The target is a phage tail assembly protein from Bacillales, or possibly one domain of it. The site addressed here spans helices, short strands and their connecting loops, and mixes many charged side chains with a few hydrophobic ones.

Target sequence: MPALQKEATATTNDGLVITFKKPYPFEGKEYTEVNLSQLEQLSGEDMIETDRIFQSEGNFAPVPEMTFAYACILAARASDKPIEFFKGLPLKESVKLKNMVMGFLNN

The starting binder was an antibody Fv: VH: QVQLVQSGAEVKKPGASVKVSCKASGYDFTSGYIHWVRQAPGQGLEWMGYIDPKYGMTKYNEKFRGKATMTSDTSASTAYMELSSLRSDDTAVYYCARSRNTQPAMDYWGQGTTVTVSS VL: DIVMTQSPSTLSASVGDRVTITCKASQDINDELAWYQQKPGKAPKLLISDATSLESGVPSRFSGSGSGTEFTLTISSLQPDDFATYFCQQLYGISKTFGQGTKLEIK

Predicted structure:
Amino acid sequence: MPALQKEATATTNDGLVITFKKPYPFEGKEYTEVNLSQLEQLSGEDMIETDRIFQSEGNFAPVPEMTFAYACILAARASDKPIEFFKGLPLKESVKLKNMVMGFLNN
Amino acid sequence: QVQLVQSGAEVKKPGASVKVSCKASGYDFTSGYIHWVRQAPGQGLEWMGYIDPKYGMTKYNEKFRGKATMTSDTSASTAYMELSSLRSDDTAVYYCARSRNTQPAMDYWGQGTTVTVSS
Amino acid sequence: DIVMTQSPSTLSASVGDRVTITCKASQDINDELAWYQQKPGKAPKLLISDATSLESGVPSRFSGSGSGTEFTLTISSLQPDDFATYFCQQLYGISKTFGQGTKLEIK
């Protein structure tokens, strides 16, 4: 039964890769994806630092981890890309990022 | 013209701490990263981490997590790296170097700061 | 961490020689590699970014090639000013590891 393979790819770090619909230009290069698999390696210290940056940028929310601004900071901590890379994503890709980070933190 | 000027040489005893400064000029300090790289006597280069001065965000080589603390003062266009609990094997030249955002190649370097740790 | 292995460790050559230095990565790093030149008592100087892009002000006798796991720095006609230690650095990972260096000496 093919279904008994259990969707092994759906349970791996590959599920933390955002693939862009169109190449995303950023600072002289074009990107087709960004890998956020390092989210699994972050610790509570990364949450503390993310909260500090979130507040220092003037953001306020009852649940910061449900905001796009928080997602951008955490994604930058989990990748080799700066916060500006994520803030500049096209809106549809920005929604993908927010949902991926929120989903990661809730599971 | 981009320039990074570091603080002068330091001689410290084991257990002390040291704070090295890196003053940037000739560009918008918040437009790129400041990396810290060490070179022990007669050895190669070792990347320690960086700071994004725009947000105060840092990333460390895990070897130096808890050992090095990287900060910046955007009003002074200056980055800092503090080493704690110094040991004799922390003796090295410490460089700061600039990169642009996702262009992590370090295009401008400070002159280096020699830190000597001896009993 | 991604390990960068340079070869040779030391290279003796004469003015006018063609010199080749190799850097191998422990995994695929695409084109995210830089080459630096360092003279005794001086800070490193960036020569090449993105494996092949010559930095402004660097003589055209320097060239870089490669992608994936194997990279080469070539000096087409060695000049007296080129005797130095050369380092590669991978920029693909979050940790930006250097190769161990290649000392280029006068024969």

All structures and binding outcomes described here were computed, not measured. Antibody residues carry the prefix H: for the heavy chain or L: for the light chain, and unprefixed residues belong to the target. Numbering runs sequentially along each chain. Each round mutated the parent sequence, meaning the best design up to that point.

Round 1 tried H:Tyr55→Leu + H:Met57→Leu + H:Thr102→Trp. In CDR-H2, H:Tyr55 had rested against Ile53, Glu57, Ile83 and Glu84, and H:Met57 against Ile53, Ala76, Arg77 and Ile83. In CDR-H3, H:Thr102 had touched Phe26 and Pro82. Introducing these mutations gave a steep decline in predicted binding. The antibody could no longer be placed reliably. Its fit over the two isoleucines may have suffered, but no single mutation could be blamed.

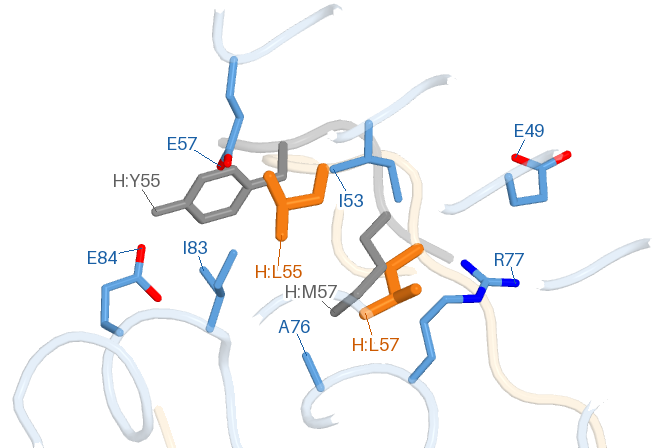
H:Tyr55→Leu + H:Met57→Leu near Ile53, Arg77 and Ile83, with old side chains in gray, new ones in orange and target residues in blue. Throughout, dashed lines are the polar contacts of just the one model drawn; some don't hold up in repeat predictions, and the text doesn't count them.

Round 2 combined H:Tyr55→Lys + H:Arg100→Leu + H:Asn101→Ser. The tyrosine had covered the isoleucine patch, H:Asn101 had touched Pro82, and H:Arg100 had no lasting partner. With these in place, the binder was predicted to fall far short of the parent sequence. No dependable binding mode emerged, possibly because a charge had replaced a ring over hydrophobic surface.

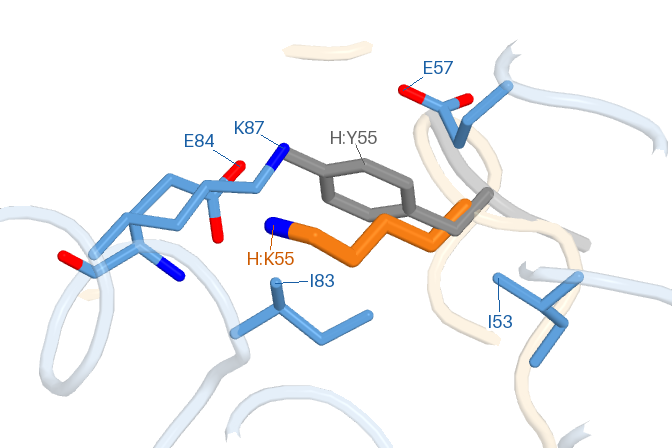
H:Tyr55→Lys near Ile53, Glu57, Ile83 and Glu84, with the variant laid onto the earlier design's pose.

Round 3 tested H:Thr102→Pro + H:Gln103→Glu + L:Leu91→Thr. The threonine had lain against Phe26 and Pro82, while H:Gln103 only grazed Lys29 and L:Leu91 grazed Asp80. The computed verdict was unfavorable. Proline may have constrained CDR-H3, but the complex was too uncertain to reveal a cause.

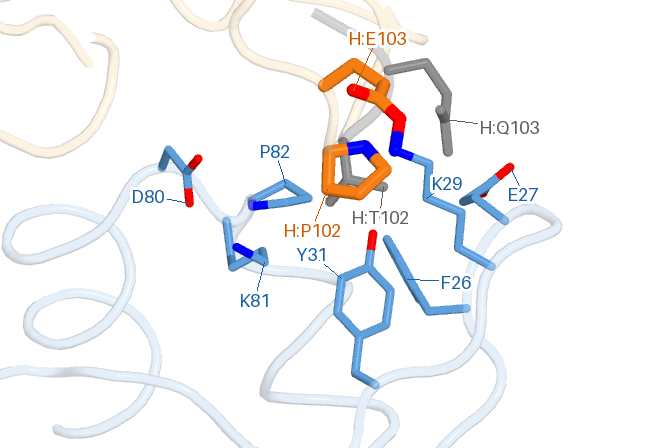
H:Thr102→Pro + H:Gln103→Glu near Phe26, Lys29 and Pro82.

Round 4 made H:Gln103→Tyr, again replacing the glutamine that brushed Lys29. With tyrosine included, the binder was expected to track the parent sequence closely. The ring found no steady partner and H:Thr102 lost contact with Phe26, suggesting that extra bulk here offered little by itself.

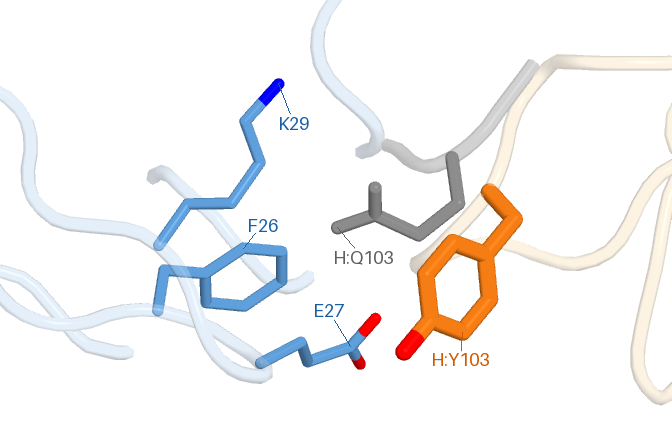
H:Gln103→Tyr near Phe26, Glu27 and Lys29.

Round 5 tried H:Gly56→Arg, where the glycine backbone had hydrogen-bonded to the target's Arg52. Introducing it produced no appreciable shift in predicted binding. The backbone bond survived, and the new side chain, although near the like charge of Arg52, was apparently tolerated. The starting design remained the parent sequence.

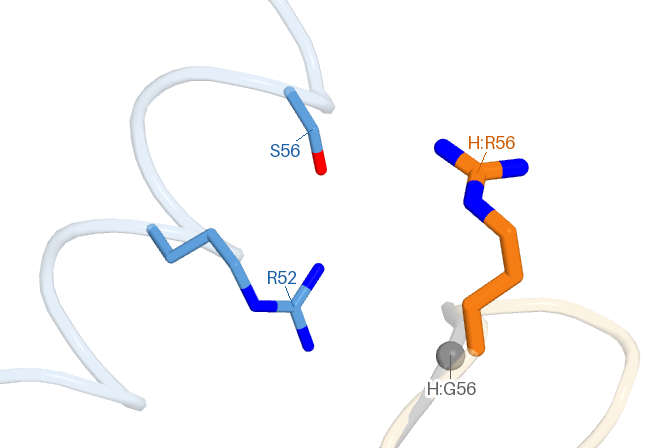
H:Gly56→Arg beside the target's Arg52 and Ser56.

Round 6 made H:Met57→Val, at the methionine lying among Ile53, Ala76, Arg77 and Ile83. With valine in place, the modelled binder badly underperformed the parent sequence. It had no well-defined position on the target. A short, branched side chain probably could not follow this surface as the longer, flexible methionine had.

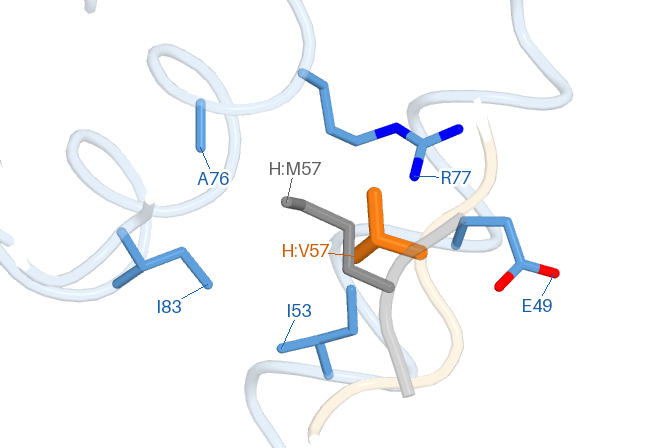
H:Met57→Val near Ile53, Ala76, Arg77 and Ile83.

Round 7 joined H:Asp52→Tyr + H:Gly56→Arg + H:Gln103→Tyr. The aspartate had sat near Glu84, another negative charge, while the glycine bonded to Arg52 and the glutamine skimmed Lys29. The predicted verdict was favorable, and all three mutations entered the parent sequence. H:Tyr52 lay against Pro82 and Glu84 and hydrogen-bonded to the latter, H:Arg56 kept the backbone bond, and H:Tyr103 leaned on Lys29. Nearby, H:Thr58 gained a backbone hydrogen bond to Glu49, and H:Lys59 a salt bridge to Asp46. Since the other two mutations had been neutral alone, replacing repulsion with packing at H:52 was the likeliest cause, though cooperation remained possible.

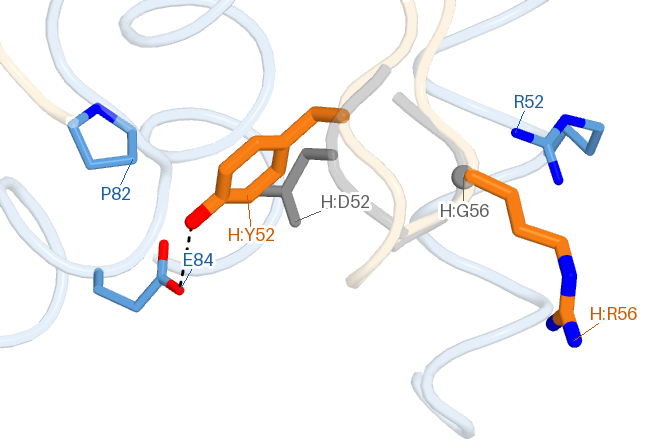
H:Asp52→Tyr + H:Gly56→Arg near the target's Arg52, Pro82 and Glu84.

Round 8 tested H:Tyr52→Asp + H:Thr102→Pro + H:Pro104→Phe. The tyrosine had engaged Pro82 and Glu84, the threonine Phe26, Tyr31 and Lys81, and the proline Asp80. Introducing the set lowered predicted binding. The antibody shifted, and although H:Pro102 reached Asp80 and Pro82, neither H:Asp52 nor H:Phe104 held a contact. Either loss could have contributed.

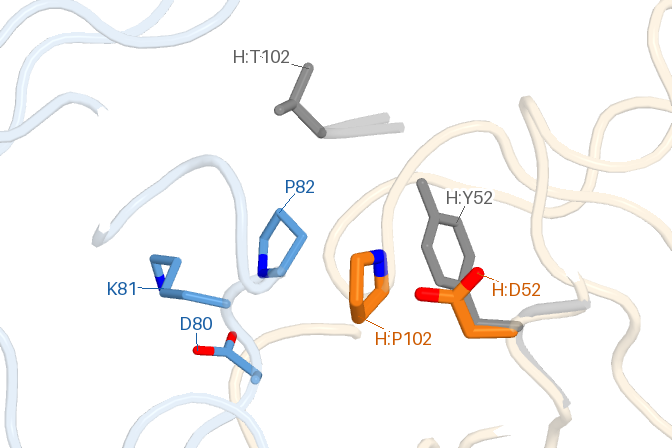
H:Thr102→Pro + H:Tyr52→Asp near Asp80, Lys81 and Pro82, with the old binder laid onto the new pose.

Round 9 made H:Tyr52→Phe, removing only the hydroxyl from the ring that met Pro82 and Glu84. With phenylalanine in place, the binder was predicted to underperform the parent sequence. The ring kept Pro82 but lost Glu84, and the salt bridge from H:Lys59 to Asp46 disappeared. Other tyrosines gained hydrogen bonds, yet the hydroxyl seemed to matter in this setting.

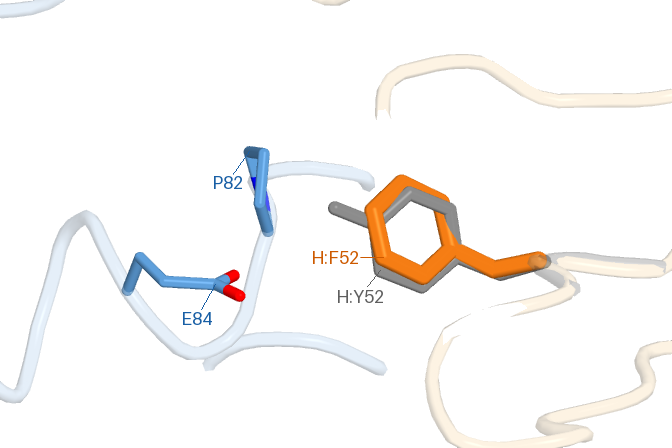
H:Tyr52→Phe beside Pro82 and Glu84.

Round 10 tried H:Pro104→Tyr, at the proline resting on Asp80. The computed verdict was unfavorable. The tyrosine hydrogen-bonded to the backbone of Glu27, but the antibody moved and CDR-H2 gave up packing against Pro82 and Glu84. The new bond apparently did not repay that disruption.

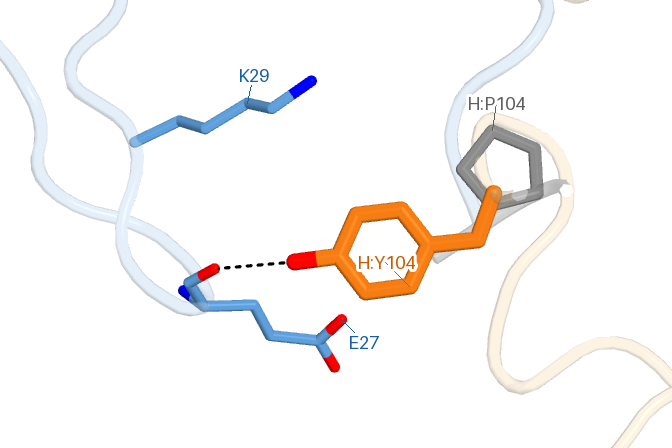
H:Pro104→Tyr near Glu27 and Lys29, with the old binder laid onto the new pose.

Round 11 combined H:Tyr33→Trp + H:Asn101→Glu + H:Pro104→His. The tyrosine had lightly touched the loop from Asp80 to Pro82, the asparagine had hydrogen-bonded to Glu27, and the proline had met Asp80. With these included, the binder was expected to trail the parent sequence. H:Trp33 settled on Pro82, but H:Glu101 faced the like charge of Glu27 and H:His104 found no partner, both plausible costs.

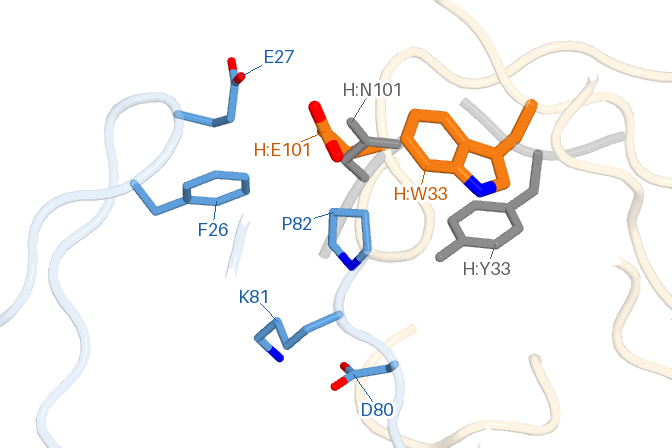
H:Asn101→Glu + H:Tyr33→Trp near Glu27, Asp80 and Pro82.

Round 12 tested H:Tyr55→Lys alone, replacing the ring that covered Glu57, Ile83 and Glu84. Introducing it caused a large drop in predicted binding. As in round 2, no reliable complex emerged. Despite the acidic neighbors, this spot seemed to need a broad packing surface more than a positive charge.

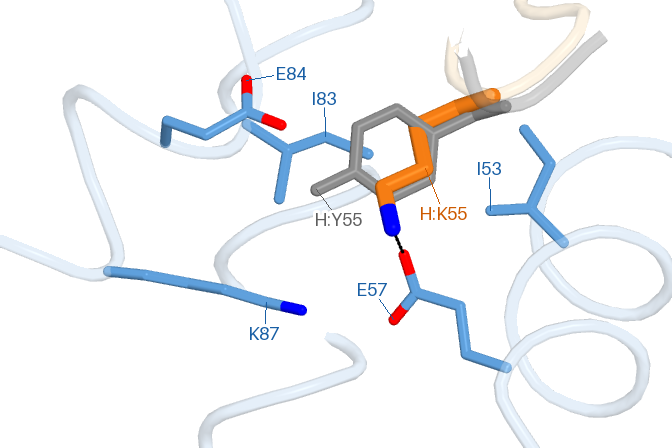
H:Tyr55→Lys near Glu57, Ile83, Glu84 and Lys87.

Round 13 made H:Met106→Phe, at a CDR-H3 residue with no persistent target contact. With it in place, the modelled binder outperformed the parent sequence, and the mutation was kept. The phenylalanine did not engage the target either. L:Lys96 gained a salt bridge to Asp80, while H:Thr102 lost Tyr31 and H:Tyr55 lost its packing against Glu84. The effect was presumably indirect, perhaps through the seating of CDR-H3 against the light chain.

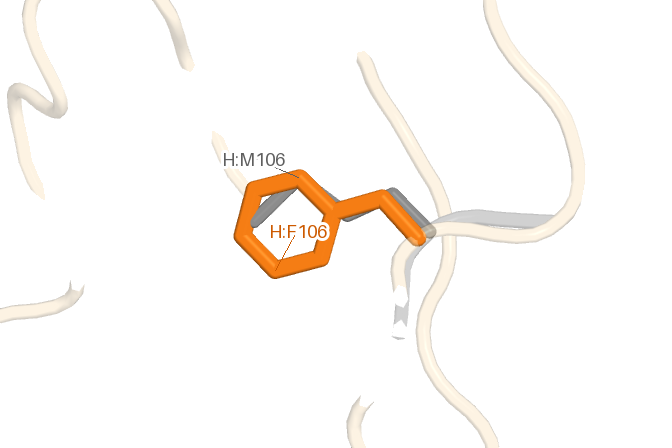
H:Met106→Phe, with no target residue close enough to be drawn.

Round 14 tried H:Tyr52→Arg + H:Asn101→Asp + H:Thr102→Pro. The tyrosine had contacted Pro82 and Glu84, the asparagine Glu27 and Pro82, and the threonine Phe26 and Lys29. The predicted verdict was unfavorable. H:Arg52 formed a salt bridge to Glu84 but left Pro82, the hydrogen bond to Glu27 vanished, and both H:Pro104 and L:Lys96 lost Asp80. These losses probably outweighed the gains.

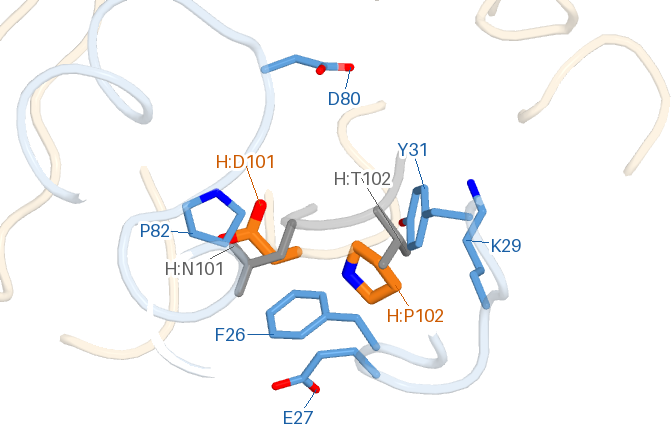
H:Asn101→Asp + H:Thr102→Pro near Phe26, Glu27, Lys29 and Pro82.

Round 15 made H:Pro104→Ala, shrinking the residue that lay against Asp80. With alanine included, the binder was expected to fall far behind the parent sequence. Alanine made no lasting contact, the antibody shifted, and CDR-H2 lost contacts with Pro82, Arg77 and Glu49. Because small and large replacements had both fared poorly, proline's shape and rigidity were probably what counted.

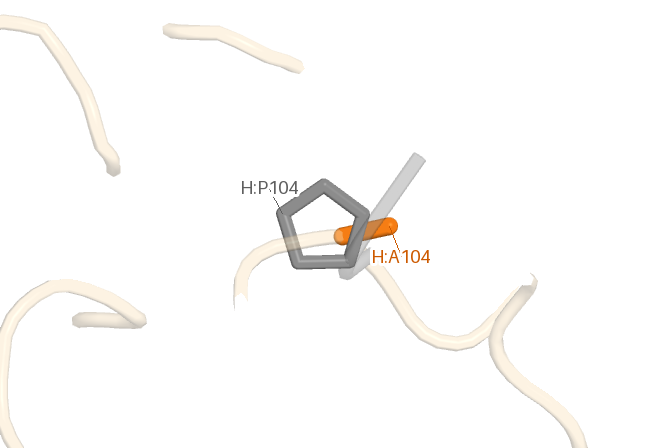
H:Pro104→Ala, with the old binder laid onto the new pose and no target residue close enough to be drawn.

Round 16 joined H:Tyr52→Thr + H:Thr58→Gln + H:Tyr103→Trp. H:Tyr52 had engaged Pro82 and Glu84, H:Thr58 had hydrogen-bonded to Glu49 and Arg77, and H:Tyr103 had just reached Lys29. Introducing them brought a sharp decline in predicted binding. H:Thr52 and H:Trp103 held no contacts, H:Gln58 made only glancing ones, and H:Lys59 lost Asp46, suggesting a general loosening of CDR-H2.

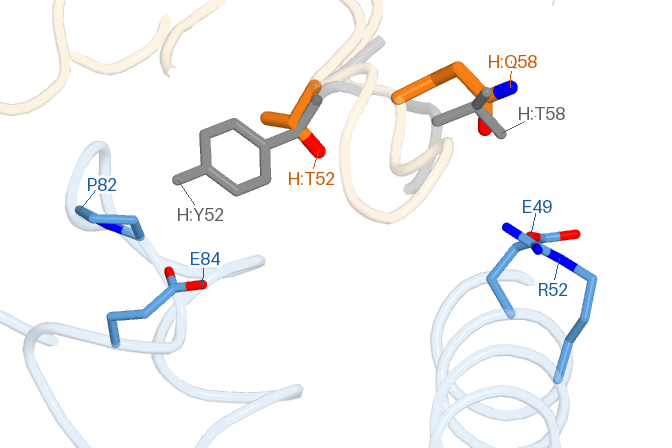
H:Thr58→Gln + H:Tyr52→Thr near the target's Glu49, Arg52, Pro82 and Glu84.

Round 17 tested H:Tyr50→Lys, at a tyrosine that only skimmed Ala76 and Arg77. With lysine in place, the binder was predicted to outperform the parent sequence, and the mutation was retained. H:Lys50 formed a salt bridge to Asp80, while H:Tyr33 settled against Asp80 and hydrogen-bonded to the backbone of Lys81. H:Tyr52 released Glu84, which bonded to H:Tyr55 instead, and H:Met57 lost Arg77. Trading a marginal contact for a complementary charge likely explained the gain.

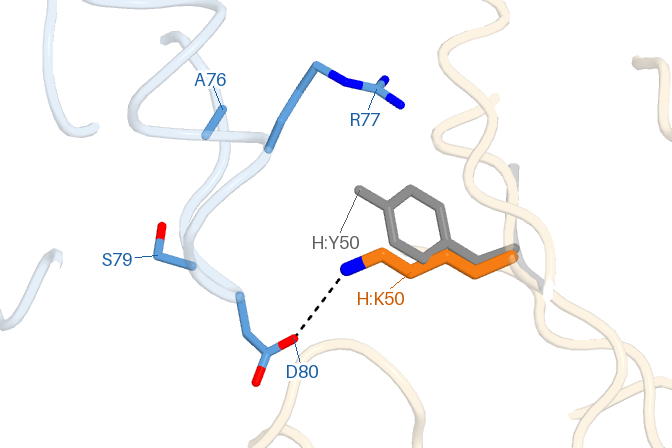
H:Tyr50→Lys near Ala76, Arg77, Ser79 and Asp80.

The best design overall carried H:Tyr50→Lys + H:Asp52→Tyr + H:Gly56→Arg + H:Gln103→Tyr + H:Met106→Phe. It was predicted to bind far better than the starting design, with a confidently modelled interface.

Final sequence: VH: QVQLVQSGAEVKKPGASVKVSCKASGYDFTSGYIHWVRQAPGQGLEWMGKIYPKYRMTKYNEKFRGKATMTSDTSASTAYMELSSLRSDDTAVYYCARSRNTYPAFDYWGQGTTVTVSS VL: DIVMTQSPSTLSASVGDRVTITCKASQDINDELAWYQQKPGKAPKLLISDATSLESGVPSRFSGSGSGTEFTLTISSLQPDDFATYFCQQLYGISKTFGQGTKLEIK

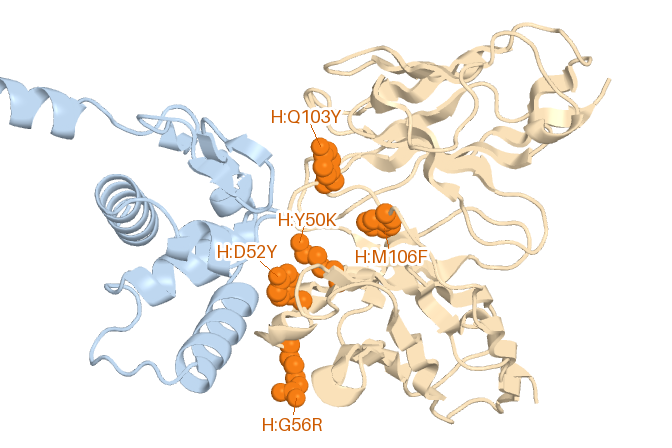
The whole final complex, with the target in pale blue, the binder in pale orange and the side chains that differ from the start as orange spheres.

Against this target, the predictions favored a CDR-H2 that covered Ile53, Pro82 and Ile83, with an aromatic ring at H:55, a long flexible hydrophobic side chain at H:57 and tyrosine at H:52. They also favored positive charges facing the target's acids: H:Lys50 and L:Lys96 at Asp80, alongside the untested pairings of H:Lys54 with Glu84, H:Lys59 with Asp46 and H:Arg65 with Glu45. In CDR-H3 they preferred proline at H:104 against Asp80, and phenylalanine over methionine at H:106, away from the interface.

The predictions argued against lysine at H:55, a short branched residue at H:57 and every replacement tried for H:Pro104. Acids near Glu27 or Glu84 and proline at H:102 also looked worth avoiding, although those were judged only in combination with other mutations.